The target is a disease resistance protein from Morus notabilis.

Target sequence: MPCLHSLKITKCHNLEKLPDFLQMTPLQNLSIKKSKILQRNVRKGTGKEWYKIFHVPNIQINKKYVQKNGVWIQKDESDDGETSSSE

Starting nanobody, numbered sequentially: QVQLVESGGGLVQAGGSLRLSCAASGRTSSINDMGWFRQAPGKEREFVAAIRWRGGDTYYADSVKGRFTISRDNAKNTVYLQMNSLKPEDTAVYYCAAYVYDYNPSGTVKYKLYWGQGTQVTVSS

The two are predicted to dock like this:
């Protein structure tokens, strides 16, 4: 029974950190919704918790993929609406 | 299968530097990320640094940020960890890790974490 394939975190408004064991856990899917502090802490590049989940093939924040099939999706990082869609 | 071979560990004085290398062989085209973990005696294995194989984005644990640099040579399937300003608390066995993703015909992603056998780093005061 050791295979944790999916983890959903929703409405955890005060949650700041993820368990350290996630770094070595073969998690396939992670979904985080309505958990403002954690969402900030798991942002790629700026979040101090991103290192615990970068390996997870499929990561959604508020129903939007930020990483799918192991590929990071660089979208909507800016509010200007003119983000280039280069490769 | 992916095989990982570390090298470059050793004994160094505090404030010194070491460079670790990890060469990957086998089915290396499926490697998505490579990185380093470490384990000190009596402690749990902890993350040190990782690099996204495509694109080269890097990630560091807070305890090593600014002192350690991870880099890669994709032509040699090798990742490096440059360790500067070493402290006695950096003493540990350092393990190379590779995150390998396989896409099977059913359309599901499978992945596996591969480990090297480790290399000892000892920092004396």
């Amino acid at each position: 029974m050791p295979c944790l394939h999916s983890l959903k975190i929703t409405k955890c408004h005060n949650l700041e950190k993820l368990p350290d064991f996630l770094q070595m856990t073969p998690l396939q899917n992670l979904s985080i919704k309505k958990s403002k502090i954690l969402q900030r802490n798991v942002r790629k590049g700026t979040g101090k918790e991103w290192y615990k989940i970068f390996h997870v093939p499929n990561i959604q924040i508020n129903k939007k993929y930020v990483q799918k099939n192991g590929v990071w999706i660089q979208k909507d990082e800016s509010d200007d609406g003119e983000t280039s869609s280069s490769e | 299968q992916v095989q990982l071979v570390e090298s470059g560990g050793g004994l160094v004085q505090a404030g010194g530097s070491l460079r670790l290398s990890c060469a990957a062989s086998g089915r290396t085209s499926s490697i998505n990320d490579m990185g380093w973990f470490r384990q000190a005696p009596g402690k749990e294995r902890e993350f040190v640094a990782a690099i996204r194989w495509r694109g080269g984005d890097t990630y560091y644990a807070d305890s090593v940020k600014g002192r350690f640099t991870i880099s890669r040579d994709n032509a040699k399937n090798t990742v490096y960890l440059q360790m500067n300003s070493l402290k006695p608390e950096d003493t540990a066995v350092y393990y190379c890790a590779a995150y390998v993703y396989d896409y099977n015909p059913s359309g599901t992603v499978k992945y596996k974490l591969y480990w090297g056998q480790g290399t000892q780093v000892t920092v004396s005061s």

All structures and effects described here were computed, not measured.

## Mutant 1: positions 52 and 111

With p.Arg52Met/p.Tyr111His, predicted binding was on par with the starting nanobody. In CDR2, Met52 packed on target Phe54 but lacked arginine's hydrogen bonds to that residue's backbone and to Gln67. In CDR3, His111 gave up tyrosine's packing on target His55 and hydrogen-bonded to the Pro26 and Leu27 backbone. Gains and losses may have cancelled, and the start remained the working design.

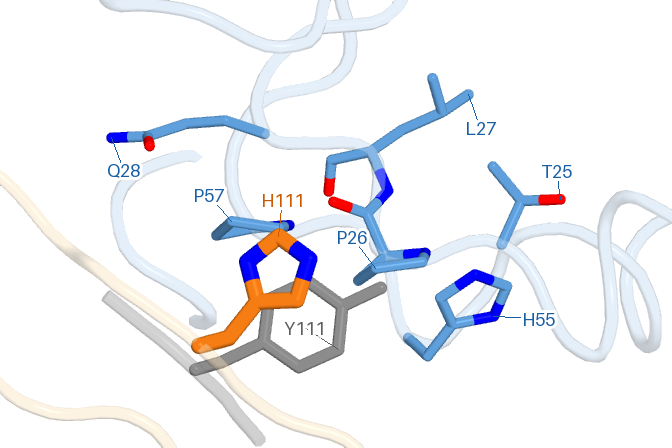
Position 111 in p.Tyr111His beside target Pro26, Leu27, Gln28, His55 and Pro57, with the old side chain gray, the new one orange and the target blue. Here and below, any dashes link polar atoms that lie close in one sampled model; the text counts only contacts that most of the models share.

## Mutant 2: position 111

In a word, the prediction for p.Tyr111Asn was "better". Tyrosine had lain against target Pro26, Gln28, His55 and Pro57. Asparagine kept both proline contacts and hydrogen-bonded to the Leu27 backbone, while binder Tyr99 and Val109 gained hydrogen bonds to target Gln23 and Gln28. A small amide probably suited this loop's exposed backbone better than a bulky ring. This became the working design.

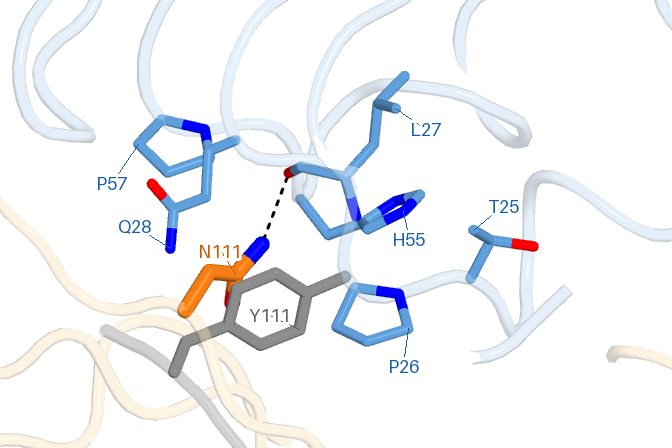
The p.Tyr111Asn site with target Pro26, Leu27, Gln28, His55 and Pro57.

## Mutant 3: positions 99 and 110

The CDR3 pair p.Tyr99Ala/p.Lys110Arg loosened the modelled hold on the target. Tyr99 had packed on target Phe54 and His55 and bonded to the Gln23 backbone, whereas Lys110 only grazed Gln28. The mutant could not be placed reliably, so losing the ring was a plausible but unproven cause.

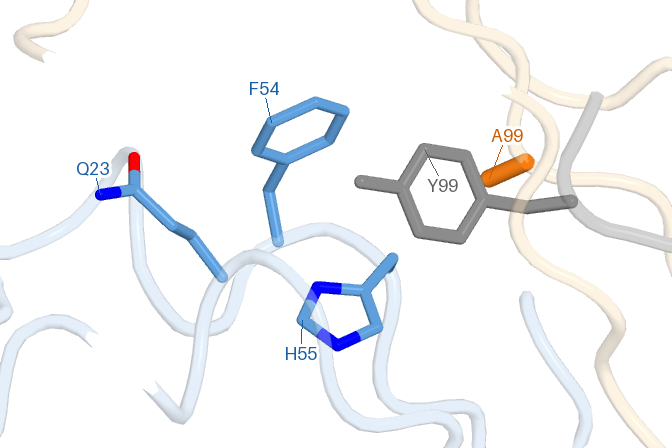
The p.Tyr99Ala site with target Gln23, Phe54 and His55.

## Mutant 4: positions 57 and 58

The CDR2 mutant p.Asp57Glu/p.Thr58Tyr was predicted to engage the target about as strongly as the working design. The longer acid kept the salt bridge to target Lys44, and neither residue at 58 made steady contact. Neither mutation was retained.

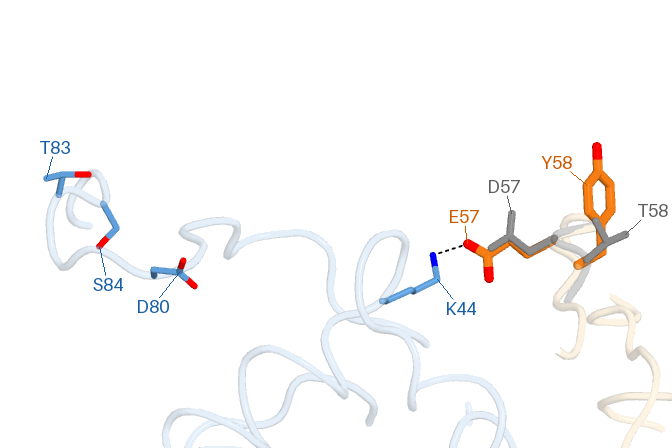
The p.Asp57Glu/p.Thr58Tyr sites with target Lys44, Asp80, Thr83 and Ser84.

## Mutant 5: positions 52 and 111

Introducing p.Arg52Ser/p.Asn111Phe weakened predicted binding. Serine, much shorter than arginine, lost the hydrogen bonds to target Phe54 and Gln67. Phe111 packed on target Pro26, His55 and Pro57, but its ring could not replace asparagine's bond to the Leu27 backbone. Either loss could have been responsible.

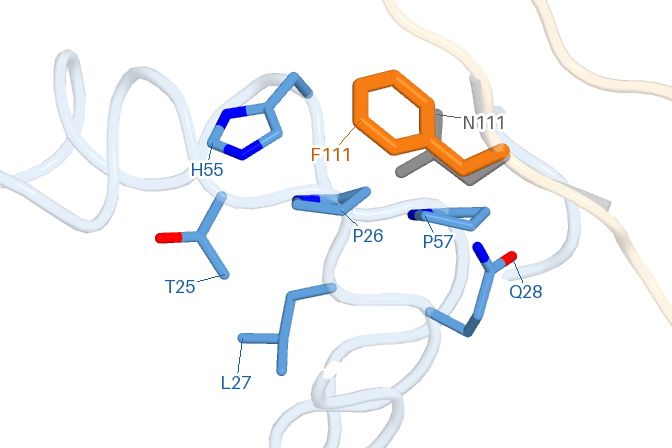
The p.Asn111Phe site with target Pro26, Leu27, Gln28, His55 and Pro57.

## Mutant 6: position 108

Modelling suggested that the binder retained its affinity with p.Thr108Ser. Neither side chain at this CDR3 position touched the target consistently, so the missing methyl group had little to disturb. Thr108 stayed.

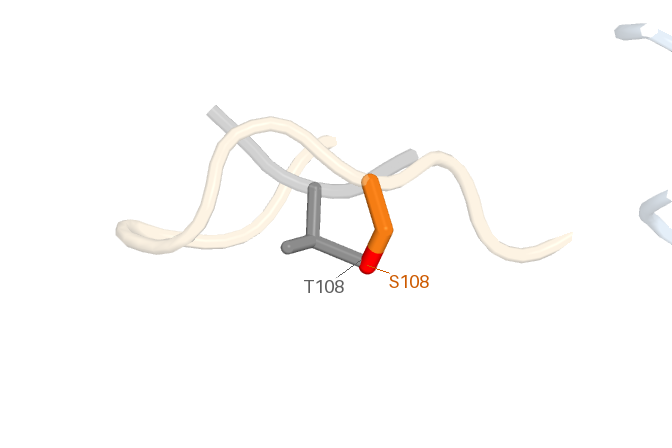
The p.Thr108Ser site, with no target residue near enough to draw.

## Mutant 7: positions 33 and 99

With p.Asp33Asn/p.Tyr99Phe, the binder was predicted to be tighter than the working design. In CDR1, Asn33 packed on target Phe54 as aspartate had, but without the charge. Phe99, lacking the hydroxyl, gave up the bond to the target Gln23 backbone and the Phe54 contact, and lay against Gln23, Thr25, Pro26 and His55. Better seating of the ring or removal of a charge beside an aromatic group could explain the gain. Both mutations were carried forward.

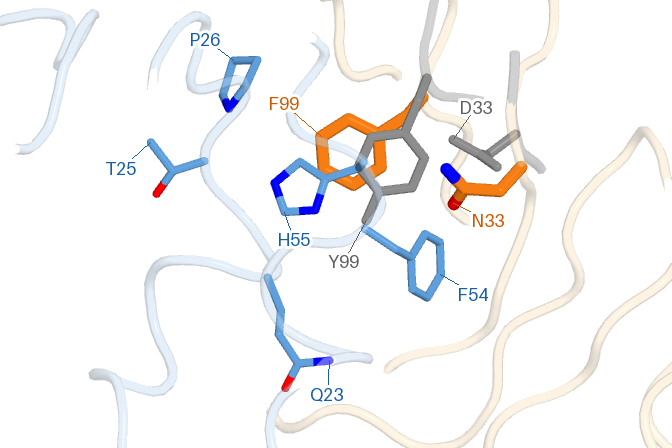
The p.Asp33Asn/p.Tyr99Phe sites with target Gln23, Thr25, Pro26, Phe54 and His55.

## Mutant 8: position 99

The computed verdict on p.Phe99Thr was "far worse". Of the ring's packing partners, threonine reached only target His55, and binder Tyr103 lost its hydrogen bond to the target Asn69 backbone. This single mutation suggested that the site needs a large side chain to fill it, consistent with the alanine in mutant 3.

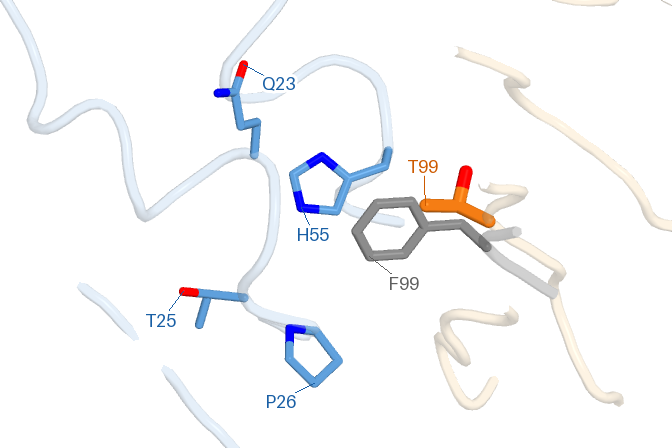
The p.Phe99Thr site with target Gln23, Thr25, Pro26 and His55.

## Mutant 9: positions 52 and 106

The pair p.Arg52Lys/p.Ser106Lys tightened the predicted hold. By this stage Arg52 packed on target Phe54 but sat close to the like charge of Lys44. Lys52 kept the packing without that close approach, perhaps easing repulsion despite being positive itself. CDR3 position 106 made no steady contact before or after, though its contribution could not be separated. Both lysines entered the working design.

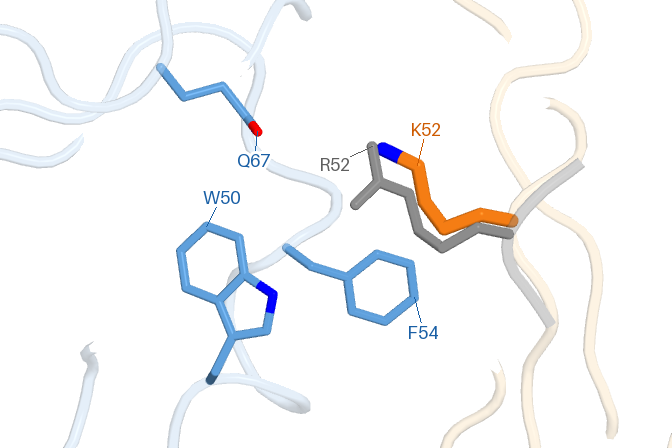
The p.Arg52Lys site with target Trp50, Phe54 and Gln67.

## Mutant 10: positions 57 and 105

The p.Asp57Glu/p.Pro105Lys mutant was expected to bind as strongly as the working design. Glutamate again paired with target Lys44, and CDR3 position 105 had no lasting contact either way. Extra packing by binder Tyr101 on target His55 and Tyr103 on Asn69 brought no clear benefit, and the pair was left out.

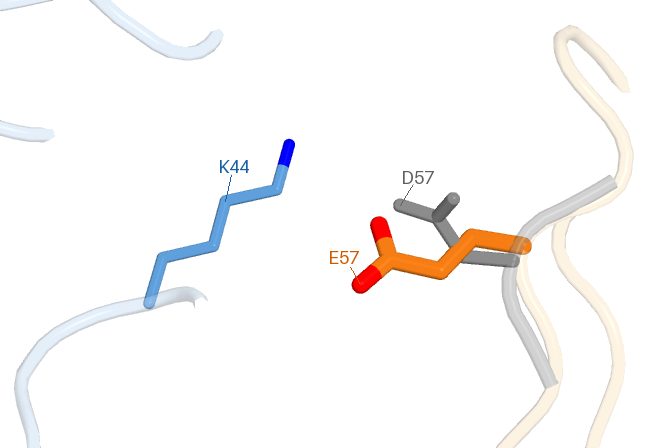
The p.Asp57Glu site with target Lys44.

## Mutant 11: position 101

In CDR3, p.Tyr101Glu sharply weakened predicted binding. Tyrosine had hydrogen-bonded to the target His55 backbone while packing on Pro57 and Gly70. Glutamate only brushed that area, and binder Tyr103 lost its bond to target Asn69. A flexible, charged side chain was probably a poor substitute for a flat ring on this uncharged patch.

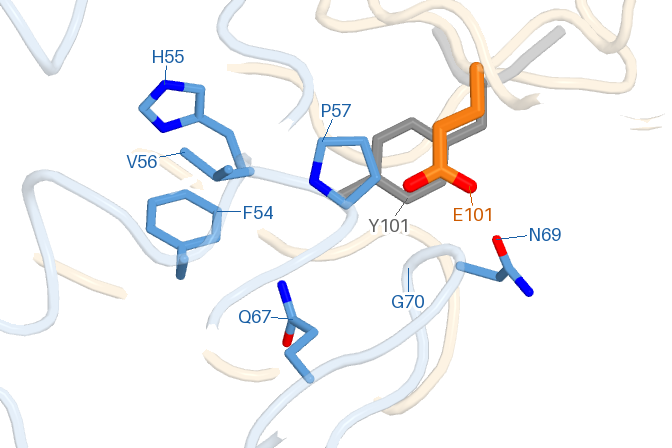
The p.Tyr101Glu site with target His55, Pro57, Asn69 and Gly70.

## Mutant 12: positions 103 and 113

Modelling indicated a large loss of affinity with p.Tyr103Phe/p.Leu113Pro, both in CDR3. Without its hydroxyl, residue 103 lost the hydrogen bond to the target Asn69 backbone. Leu113 had covered target Met24 and Pro26, while proline reached only Pro26 and may also have constrained the loop. The damage could not be assigned to either mutation alone.

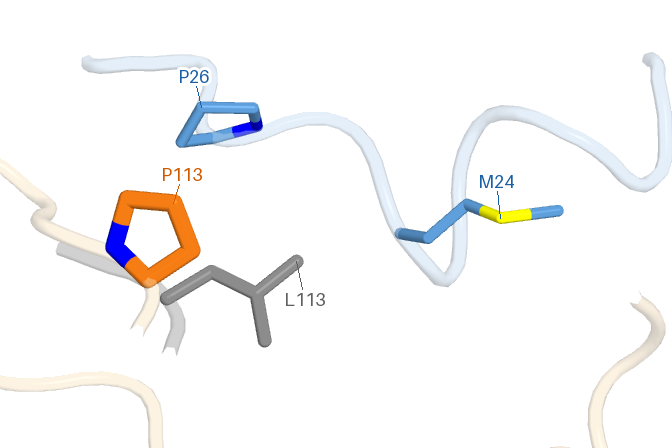
The p.Leu113Pro site with target Met24 and Pro26.

## Mutant 13: position 112

With p.Lys112Tyr, predicted binding was level with the working design. Both side chains at this CDR3 position merely skimmed target Pro26, so the new ring apparently found little to pack against. Lys112 stayed.

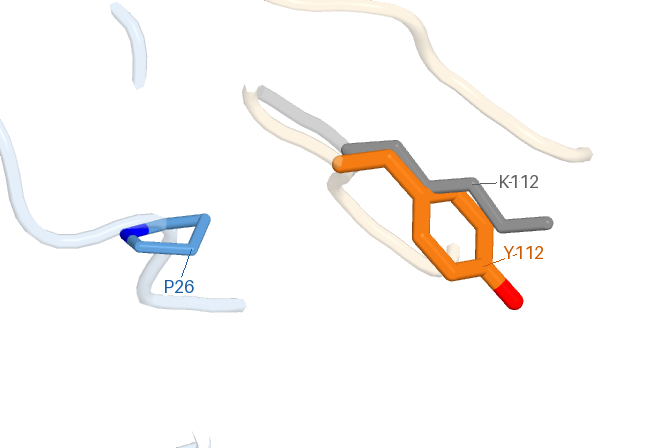
The p.Lys112Tyr site with target Pro26.

## Mutant 14: positions 110 and 111

The prediction for p.Lys110His/p.Asn111Tyr came out far worse. Position 110 stayed marginal, beside target Gln28. Asn111 had been bonding to the target Leu27 and His55 backbone and, through its own backbone, to Gln28. Tyrosine packed more widely but kept only the His55 bond, and binder Tyr101 lost its own bond to that residue. The extra packing seemingly did not make up for the polar network.

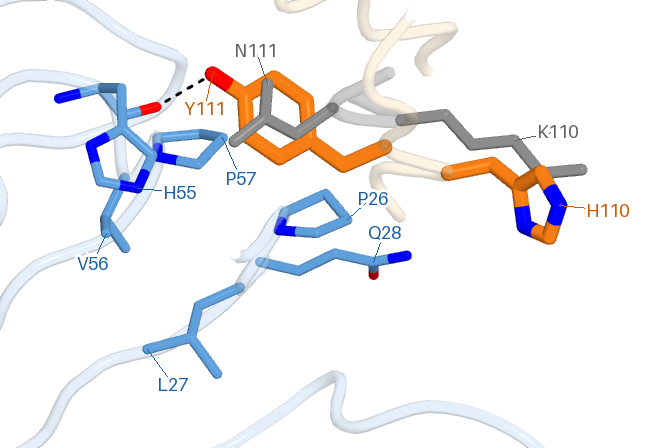
The p.Lys110His/p.Asn111Tyr sites with target Pro26, Leu27, Gln28, His55 and Pro57.

## Mutant 15: positions 108 and 111

Combining p.Thr108Leu/p.Asn111Tyr left the modelled hold much looser. Thr108 had only just reached target Asn69, and leucine made no steady contact. Tyr111 again forfeited the bonds to target Leu27 and Gln28, and new bonds from binder Lys52 to target Gln67 and Gly70 did not compensate. Taken with mutants 2 and 14, this pointed to the tyrosine as the likely cause.

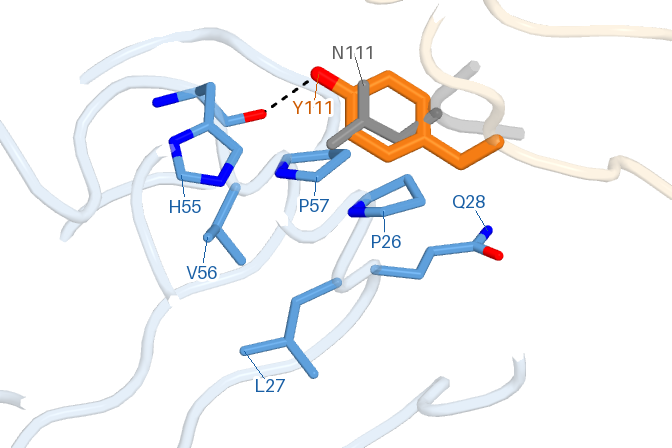
The p.Asn111Tyr site with target Pro26, Leu27, Gln28, His55 and Pro57.

## Mutant 16: position 57

On its own, p.Asp57Glu gave about the same predicted binding as the working design. The salt bridge to target Lys44 persisted, as in mutants 4 and 10, so either acid appeared able to span the gap. Asp57 stayed.

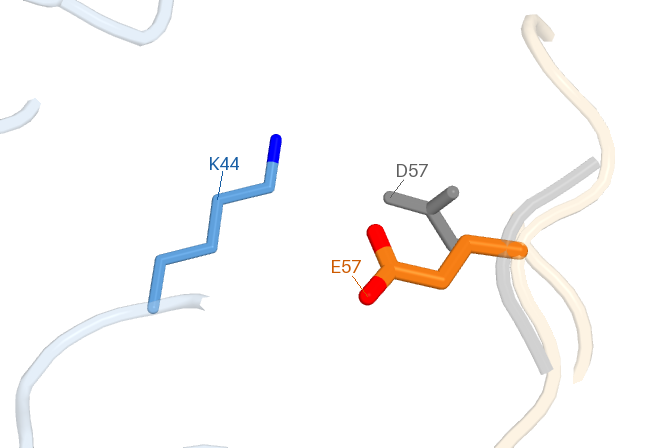
The p.Asp57Glu site with target Lys44.

## Mutant 17: position 29

In CDR1, p.Ser29Asp preserved predicted binding and was not adopted. Neither residue made steady contact with the target. The salt bridge between binder Asp57 and target Lys44 disappeared at no evident cost, suggesting that it contributed little.

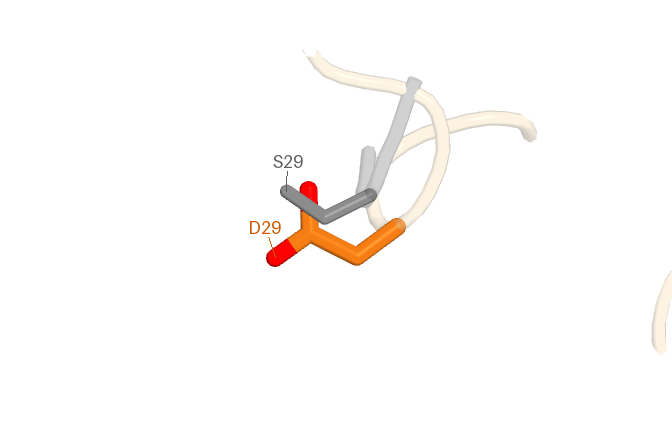
The p.Ser29Asp site, with no target residue near enough to draw.

## Mutant 18: positions 101 and 107

In the model, the binder lost much of its affinity with p.Tyr101Arg/p.Gly107Asp. Arginine abandoned tyrosine's contacts with target His55, Pro57 and Gly70 and only grazed Asn69, to which binder Tyr103 no longer bonded. In the same loop, Asp107 lost glycine's faint contact with Asn69. Mutant 11 made the missing ring the likelier explanation, though replacing a flexible glycine may have added to it.

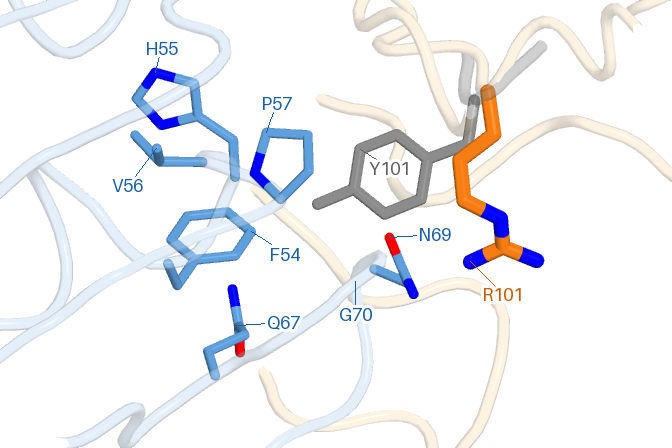
The p.Tyr101Arg site with target His55, Pro57, Asn69 and Gly70.

## The resulting design

The best design was mutant 9, carrying p.Asp33Asn/p.Arg52Lys/p.Tyr99Phe/p.Ser106Lys/p.Tyr111Asn. It was predicted to bind far better than the start, with moderate confidence in the modelled interface.

Final sequence: QVQLVESGGGLVQAGGSLRLSCAASGRTSSINNMGWFRQAPGKEREFVAAIKWRGGDTYYADSVKGRFTISRDNAKNTVYLQMNSLKPEDTAVYYCAAFVYDYNPKGTVKNKLYWGQGTQVTVSS

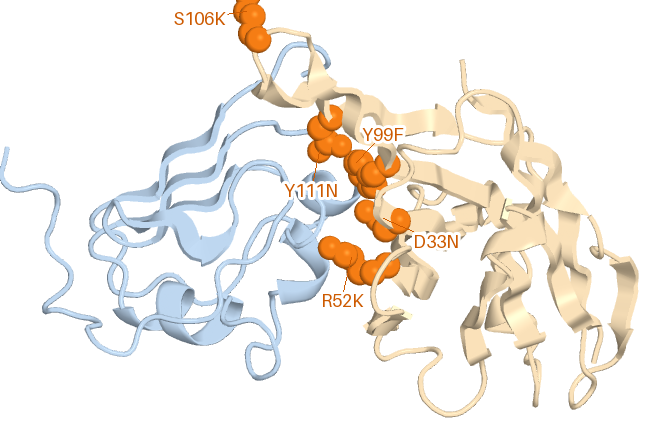
The whole final complex, with the target pale blue, the binder pale orange and side chains that differ from the start as orange spheres.

The predictions favored three CDR3 features most clearly: an aromatic ring at 99 against target Met24, Pro26 and His55; tyrosine at 101, packing on target Pro57 and Gly70 while bonding to the His55 backbone; and a compact asparagine at 111, bonding to the target Leu27 and His55 backbone. Tyr103, bonded to target Asn69, and Leu113, on target Met24 and Pro26, also looked worth keeping, though they were only changed together.

Around target Phe54, the favored design had neutral Asn33 and Lys52, each introduced as part of a pair. Either acid served at 57. Binder Tyr59 and framework residues Phe37, Arg45, Phe47 and Trp115 covered the helical target residues Gln23, Met24, Trp50 and Tyr51, but were never varied.

The predictions argued against small residues at 99, charged residues at 101 and tyrosine or phenylalanine at 111. The changes tried at binder positions 29, 58, 105 and 112, and serine at 108, made little computed difference.